An isoleucine on a helix of the target, a NinX family phage protein from an unclassified Achromobacter, lay at the heart of a hydrophobic patch bordered by charged residues. An 88-residue minibinder covered this patch with its third and fourth helices.

Target sequence: MKVSELKGPKLDYWVAQANILNGGAWKDIELRAYGTDCWTLHDRSDGMTHGWITENILDSIKIRRDLNLGQLGFHFWPSVDWQHGGPIIQNERITVSTHEPYGDESWRALHMRTMLTGPTPLIAAMRTYVASKYGEEVPDV

Starting binder: MKKLSAEELAKLARSKEIFAVLERWLSAPPEESPEIFREALKAAASPNELQEAVEDFALDLDDQGYSKARINRFLLEHFAFMDAYRRQ

This is the structural model for those sequences.
Amino acid sequence: MKVSELKGPKLDYWVAQANILNGGAWKDIELRAYGTDCWTLHDRSDGMTHGWITENILDSIKIRRDLNLGQLGFHFWPSVDWQHGGPIIQNERITVSTHEPYGDESWRALHMRTMLTGPTPLIAAMRTYVASKYGEEVPDV
Amino acid sequence: MKKLSAEELAKLARSKEIFAVLERWLSAPPEESPEIFREALKAAASPNELQEAVEDFALDLDDQGYSKARINRFLLEHFAFMDAYRRQ
């Protein structure tokens, strides 16, 4: 898949993989697939699931109940929620700006020497973050 | 055939009251959301009981044919209020 075309849960998945690659709080997180475009964030250090990558919270609730897990963890979607994407932009010092004339791809992000675009500042920034770690393409998921 | 204990009957009654409050939330203007959240929380025996009831309600909306986008918006709003409450 081209990183420049990633969106939704697939983009959020690769952002999570980039976080794991960076380590720190994410170093023991394992992304476990659950059907299509759904992953759990499993922490190998305590054996617990701490979060979800899904298109919507309802899907996360269904998966949690199917797996008979306790409290719903956090829903990780940095491409949609500034609360999750903003800290990444800040910590990585990603530059985000408007970009004309590309219409739907009107936002641009720069990280080191990597630059990608997107329809929102978060999508542009998260694509650029992923591309700075993995290049222009990632495995299909 | 299972007979419900007094505690199970009380929990069922609280769940029905919570559902009535949450049904009102679906059509309420956004400025009413803080008050409706407080009413739902007050009807529940605990924040965890409210969370369970909200999840049951969301699954029931799905069974009724509400769109996933509409249900997701409702859940996001509820989580925002619950997170704010728990940080106090």

All structures and outcomes here were computed predictions, not measurements. At the start, binder Leu59, Ile71, Leu75 and Leu76 covered target Ile57, Leu58 and Ile61, while acidic side chains on helix 3 paired with target Lys62, Arg64 and Arg65. Each trial made swaps in the best binder so far, the working design.

Trial 1, Glu55Asp, shortened a helix 3 residue that touched target Ile61 and formed salt bridges with Arg64 and Arg65. The predicted interaction gained strength, and the swap was kept. Asp55 retained Ile61 and Arg64, while binder Lys68 lost its bridge to target Asp59. The shorter acid may have fitted better, though the contacts did not explain the gain.

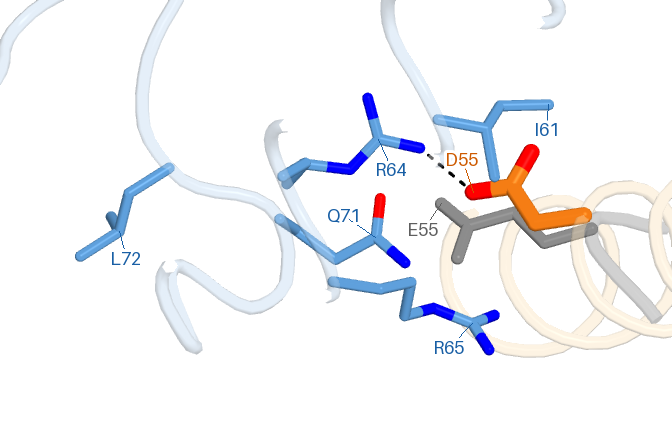
Glu55Asp (old side chain gray, new orange) with target Ile61, Arg64, Arg65, Gln71 and Leu72 in blue. The close-ups each come from a single predicted structure, whose polar contacts are dashed; the description keeps to bonds found in a majority of the models.

Trial 2 combined Asp56Glu and Ile71Phe, where the old residues had paired with target Arg65 and rested on target Leu58, respectively. Predicted binding heavily favored the working design. The variant could not be placed reliably on the target. Crowding was possible, but neither swap could be blamed alone.

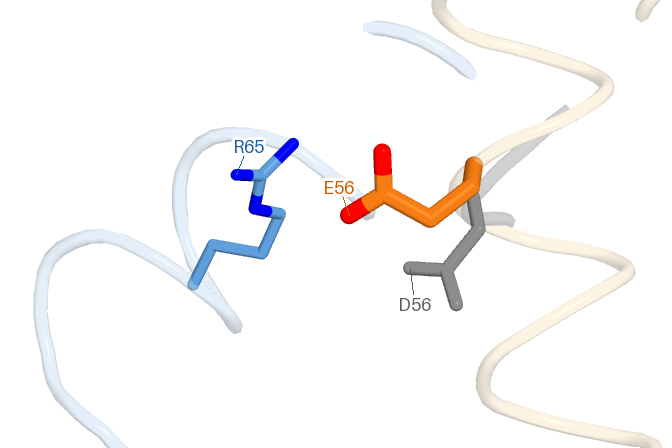
Asp56Glu beside target Arg65.

Trial 3, Asp83Arg, reversed a charge on helix 4 that had no lasting target contact. It was predicted to enhance affinity and was carried forward. Arg83 formed a salt bridge with target Asp81 and a hydrogen bond with target Gln83, probably adding an anchor where an acid had been unsuitable.

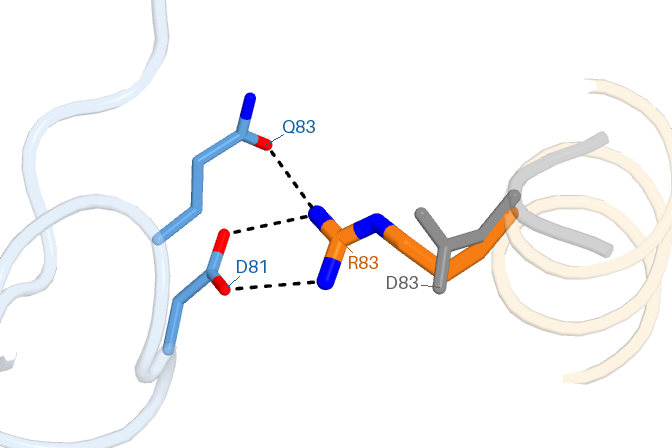
Asp83Arg with target Asp81 and Gln83.

Trial 4, Arg83Leu, replaced that partner of target Asp81 and Gln83. The modelled interaction lost strength against the working design. Leucine only grazed Gln83, and binder contacts with target Gln71 and Trp77 lapsed. The missing charge pair was a likely cause.

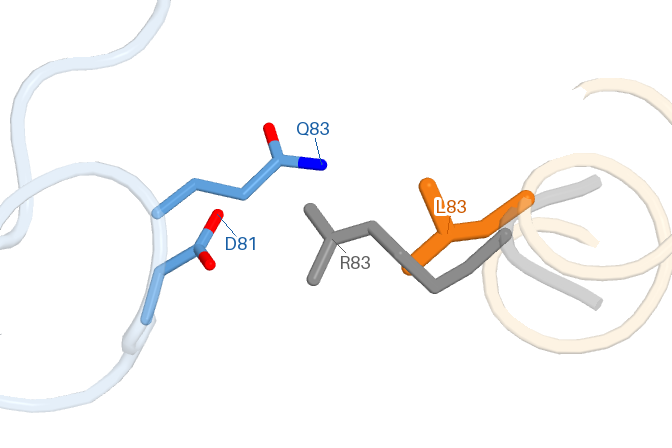
Arg83Leu with target Asp81 and Gln83.

Trial 5, Ser27Thr, changed a helix 1 residue outside the interface. Predicted binding was a tie, so serine stayed. Threonine also found no target partner, which presumably explained the indifference.

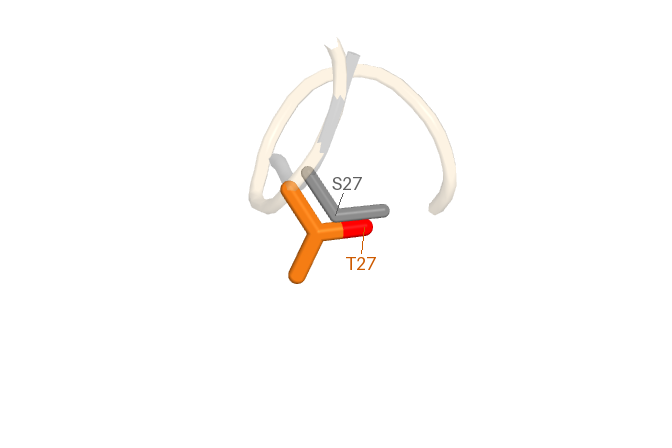
Ser27Thr, with no target residue near enough to draw.

Trial 6 paired Asn72Ile with Phe79Leu on helix 4. Asn72 had touched target Asn56 and hydrogen-bonded to the Leu58 backbone, while Phe79 lay against target Trp77. The pair was predicted to enhance affinity, and both were kept. Both new side chains reached target Ile57, and Ile72 retained Asn56, although binder Asp55 lost its bridge to target Arg64. Fuller burial of Ile57 plausibly outweighed the lost polar bonds, but the credit could not be divided.

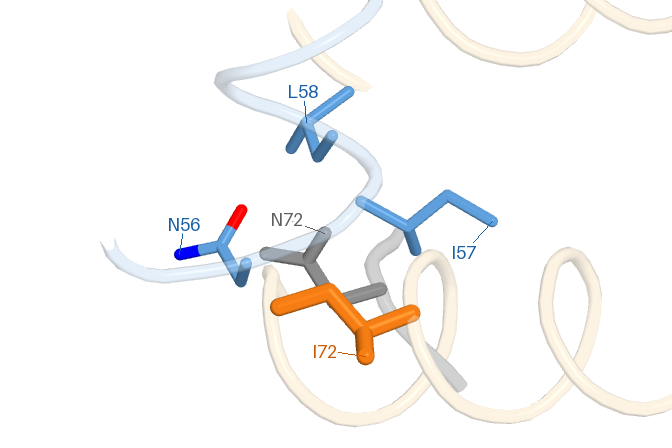
Asn72Ile with target Asn56, Ile57 and Leu58.

Trial 7, Ile72Thr, put a hydroxyl on the residue touching target Asn56 and Ile57. The computed interaction lost much of its strength. Threonine kept only Ile57, and binder Leu59 and Asp62 parted from target Lys62. Despite new polar contacts elsewhere, a smaller, more polar side chain seemed to seat the binder poorly.

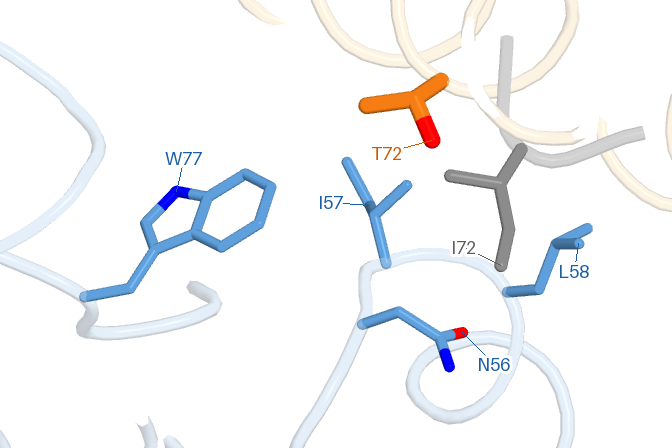
Ile72Thr with target Asn56, Ile57, Leu58 and Trp77.

Trial 8, Gln51Met, altered a helix 3 residue that brushed target Gln71. The predicted advantage went to the working design. Methionine settled against Gln71, but binder Asp62 left target Leu58. Contact at the polar rim may have come at the expense of the central patch.

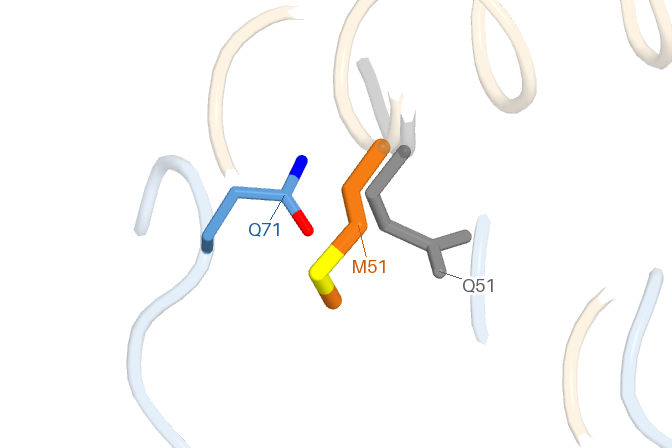
Gln51Met beside target Gln71.

Trial 9, Glu52Leu, replaced the neighboring acid, which skimmed target Arg65 and Gln71. It was predicted to lower affinity and was dropped. Leucine leaned on Gln71, and binder Asp62 again left target Leu58. Removing a negative charge near the target's arginines may also have hurt.

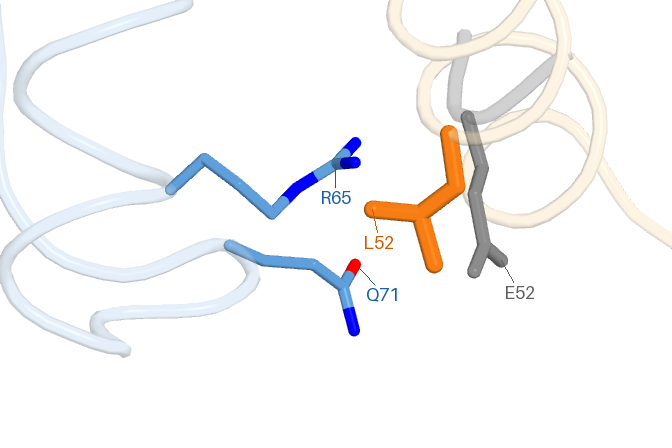
Glu52Leu with target Arg65 and Gln71.

Trial 10, Leu76Gly, removed a helix 4 side chain spanning target Ile57 and Trp77. The modelled interaction weakened. Glycine scarcely reached Ile57, and binder Ile72 lost hold of it too. Lost packing and glycine's low helix propensity probably both contributed.

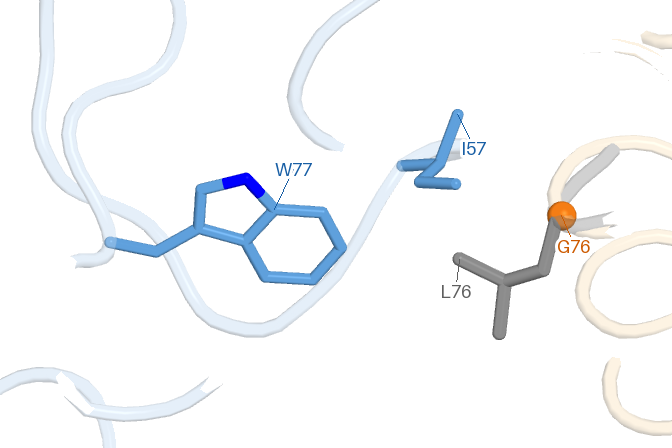
Leu76Gly with target Ile57 and Trp77.

Trial 11, Arg83Tyr, put an aromatic ring in place of the arginine bonded to target Asp81 and Gln83. The working design held a large predicted advantage. Tyrosine made no stable contact, and binder Ile72 slipped off target Ile57. A neutral hydroxyl apparently could not stand in for the charged group.

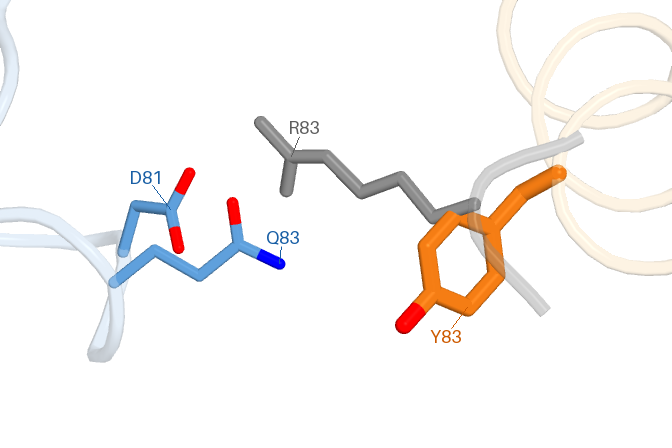
Arg83Tyr with target Asp81 and Gln83.

Trial 12, Arg83Met, exchanged the same partner of target Asp81 and Gln83 for a flexible, uncharged chain. It was predicted to lower affinity sharply. Methionine found no partner, and binder Leu76 lost target Ile57 and Trp77, suggesting that the arginine also steadied packing further along its helix.

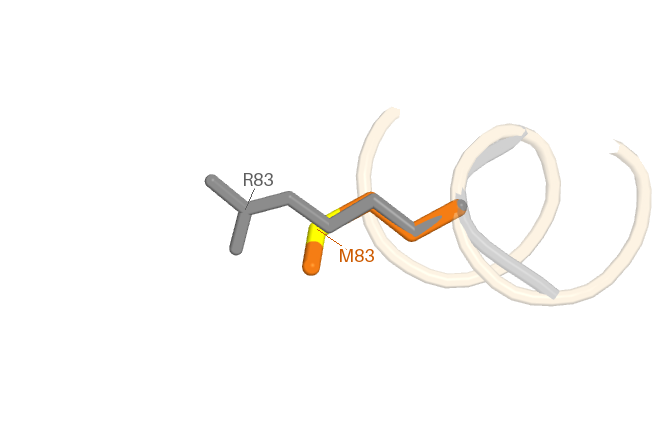
Arg83Met, with the old binder laid onto the new pose and no target residue near enough to draw.

Trial 13 combined Leu76Ile, at the contact with target Ile57 and Trp77, and Arg83Asn, at the contact with target Asp81 and Gln83. The predicted interaction became far weaker. Neither new residue held the target. Isoleucine's branching near the backbone and asparagine's short, neutral chain could each have mattered.

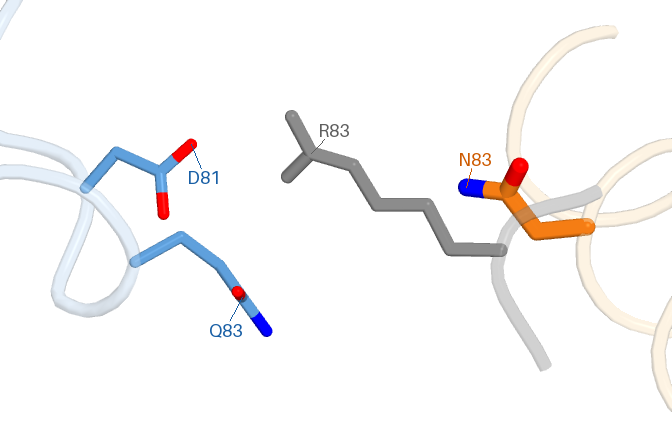
Arg83Asn with target Asp81 and Gln83.

Trial 14, Glu52Asp, shortened the acid lying loosely by target Arg65 and Gln71. Computed binding was about even, and glutamate stayed. Asp52 made a backbone hydrogen bond with Arg65 and both touched and hydrogen-bonded to Gln71. Such exposed bonds may gain little because they replace bonds to water.

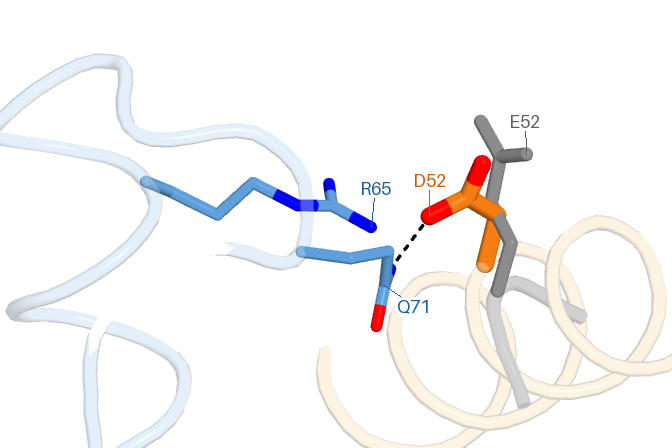
Glu52Asp with target Arg65 and Gln71.

Trial 15, Leu76Met, offered target Ile57 and Trp77 an unbranched chain in place of the leucine they touched. It was predicted to preserve affinity, and leucine stayed. Methionine reached both residues, so either side chain seemed able to fill this space.

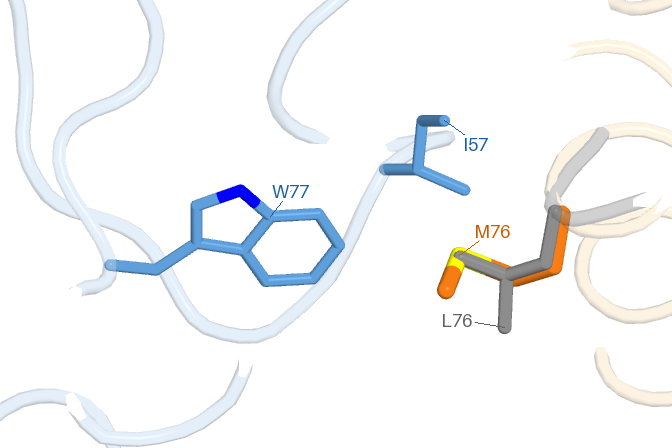
Leu76Met with target Ile57 and Trp77.

Trial 16, Asp55Val, replaced the acid resting on target Ile61. The modelled interaction lost a great deal of strength. Valine still touched Ile61, but binder Leu76 lost target Trp77 and binder Arg83 lost its salt bridge. Losing charge near the target's arginines, or adding a branch awkward in helices, may have shifted the whole binder.

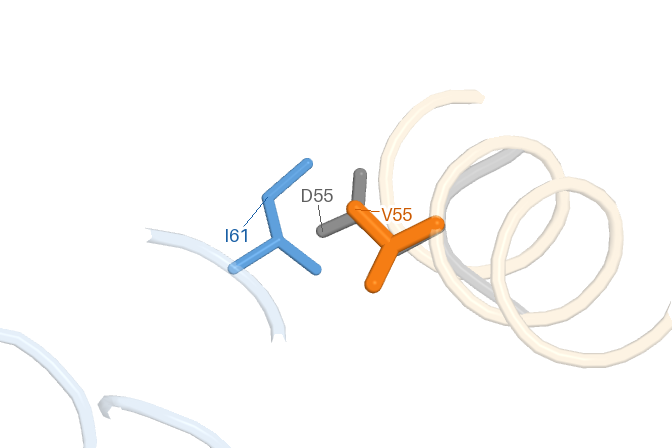
Asp55Val beside target Ile61, with the old binder laid onto the new pose.

Trial 17 joined Gln51Phe, at the light contact with target Gln71, to Arg83Leu, at the bonds to target Asp81 and Gln83. Predicted binding strongly favored the working design. Phe51 lay against Gln71, but Leu83 held nothing and binder Leu76 lost target Ile57 and Trp77. Arg83Leu had hurt an earlier design on its own, so it probably contributed.

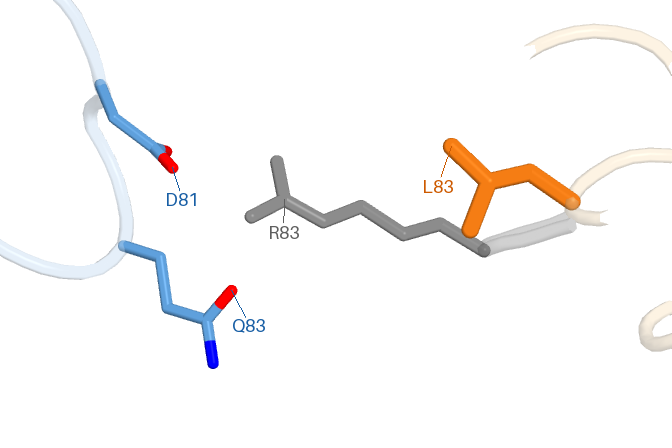
Arg83Leu with target Asp81 and Gln83.

Trial 18, Ile72Met, changed the shape of the residue against target Asn56 and Ile57. It was predicted to lower affinity greatly. Methionine kept both partners and binder Asp55 regained target Arg64, so the contacts did not explain the loss. Isoleucine's compact, less flexible shape may have mattered.

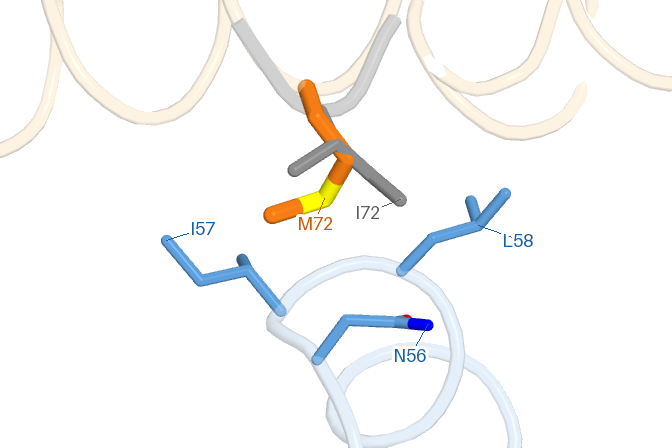
Ile72Met with target Asn56, Ile57 and Leu58.

Trial 19 combined Leu76Phe, enlarging the residue on target Ile57 and Trp77, with Arg83Leu, replacing the partner of target Asp81 and Gln83. The computed interaction fell far below that of the working design. Phenylalanine merely brushed Trp77, and leucine had no lasting contact. An ill-fitting ring may have compounded the missing salt bridge, though it was not tested alone.

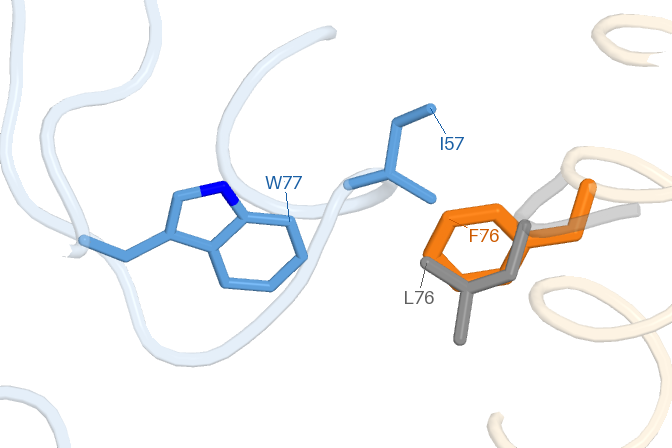
Leu76Phe with target Ile57 and Trp77.

The best design overall came from trial 6 and carried Glu55Asp, Asn72Ile, Phe79Leu and Asp83Arg. It was predicted to bind far better than the start, with a confidently modelled interface.

Final binder: MKKLSAEELAKLARSKEIFAVLERWLSAPPEESPEIFREALKAAASPNELQEAVDDFALDLDDQGYSKARIIRFLLEHLAFMRAYRRQ

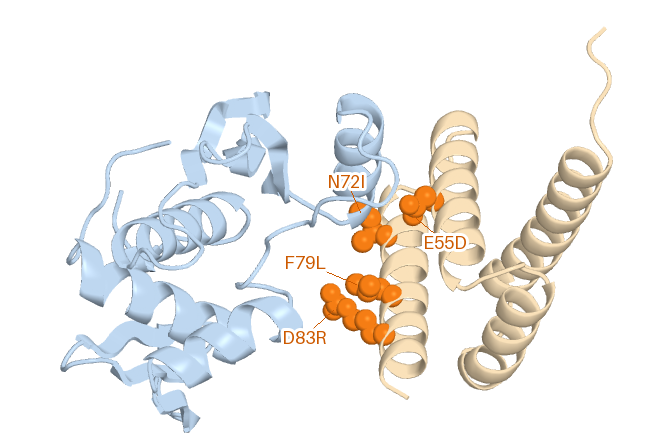
The final complex, with the target pale blue, the binder pale orange and side chains changed from the start as orange spheres.

The predictions favored an aliphatic face over target Ile57, Leu58 and Ile61, built from binder Leu59, Ile71, Ile72, Leu75, Leu76 and Leu79. Position 72 preferred isoleucine to threonine or methionine, whereas position 76 accepted leucine or methionine, both of which also reached target Trp77. Around this face they favored complementary charge: binder Asp55, Asp56 and Asp62 along the target's basic helix, and binder Arg83 against target Asp81 and Gln83. They argued against neutral residues at binder position 83, valine at 55, glycine at 76, and hydrophobic swaps at 51 or 52 on the polar rim.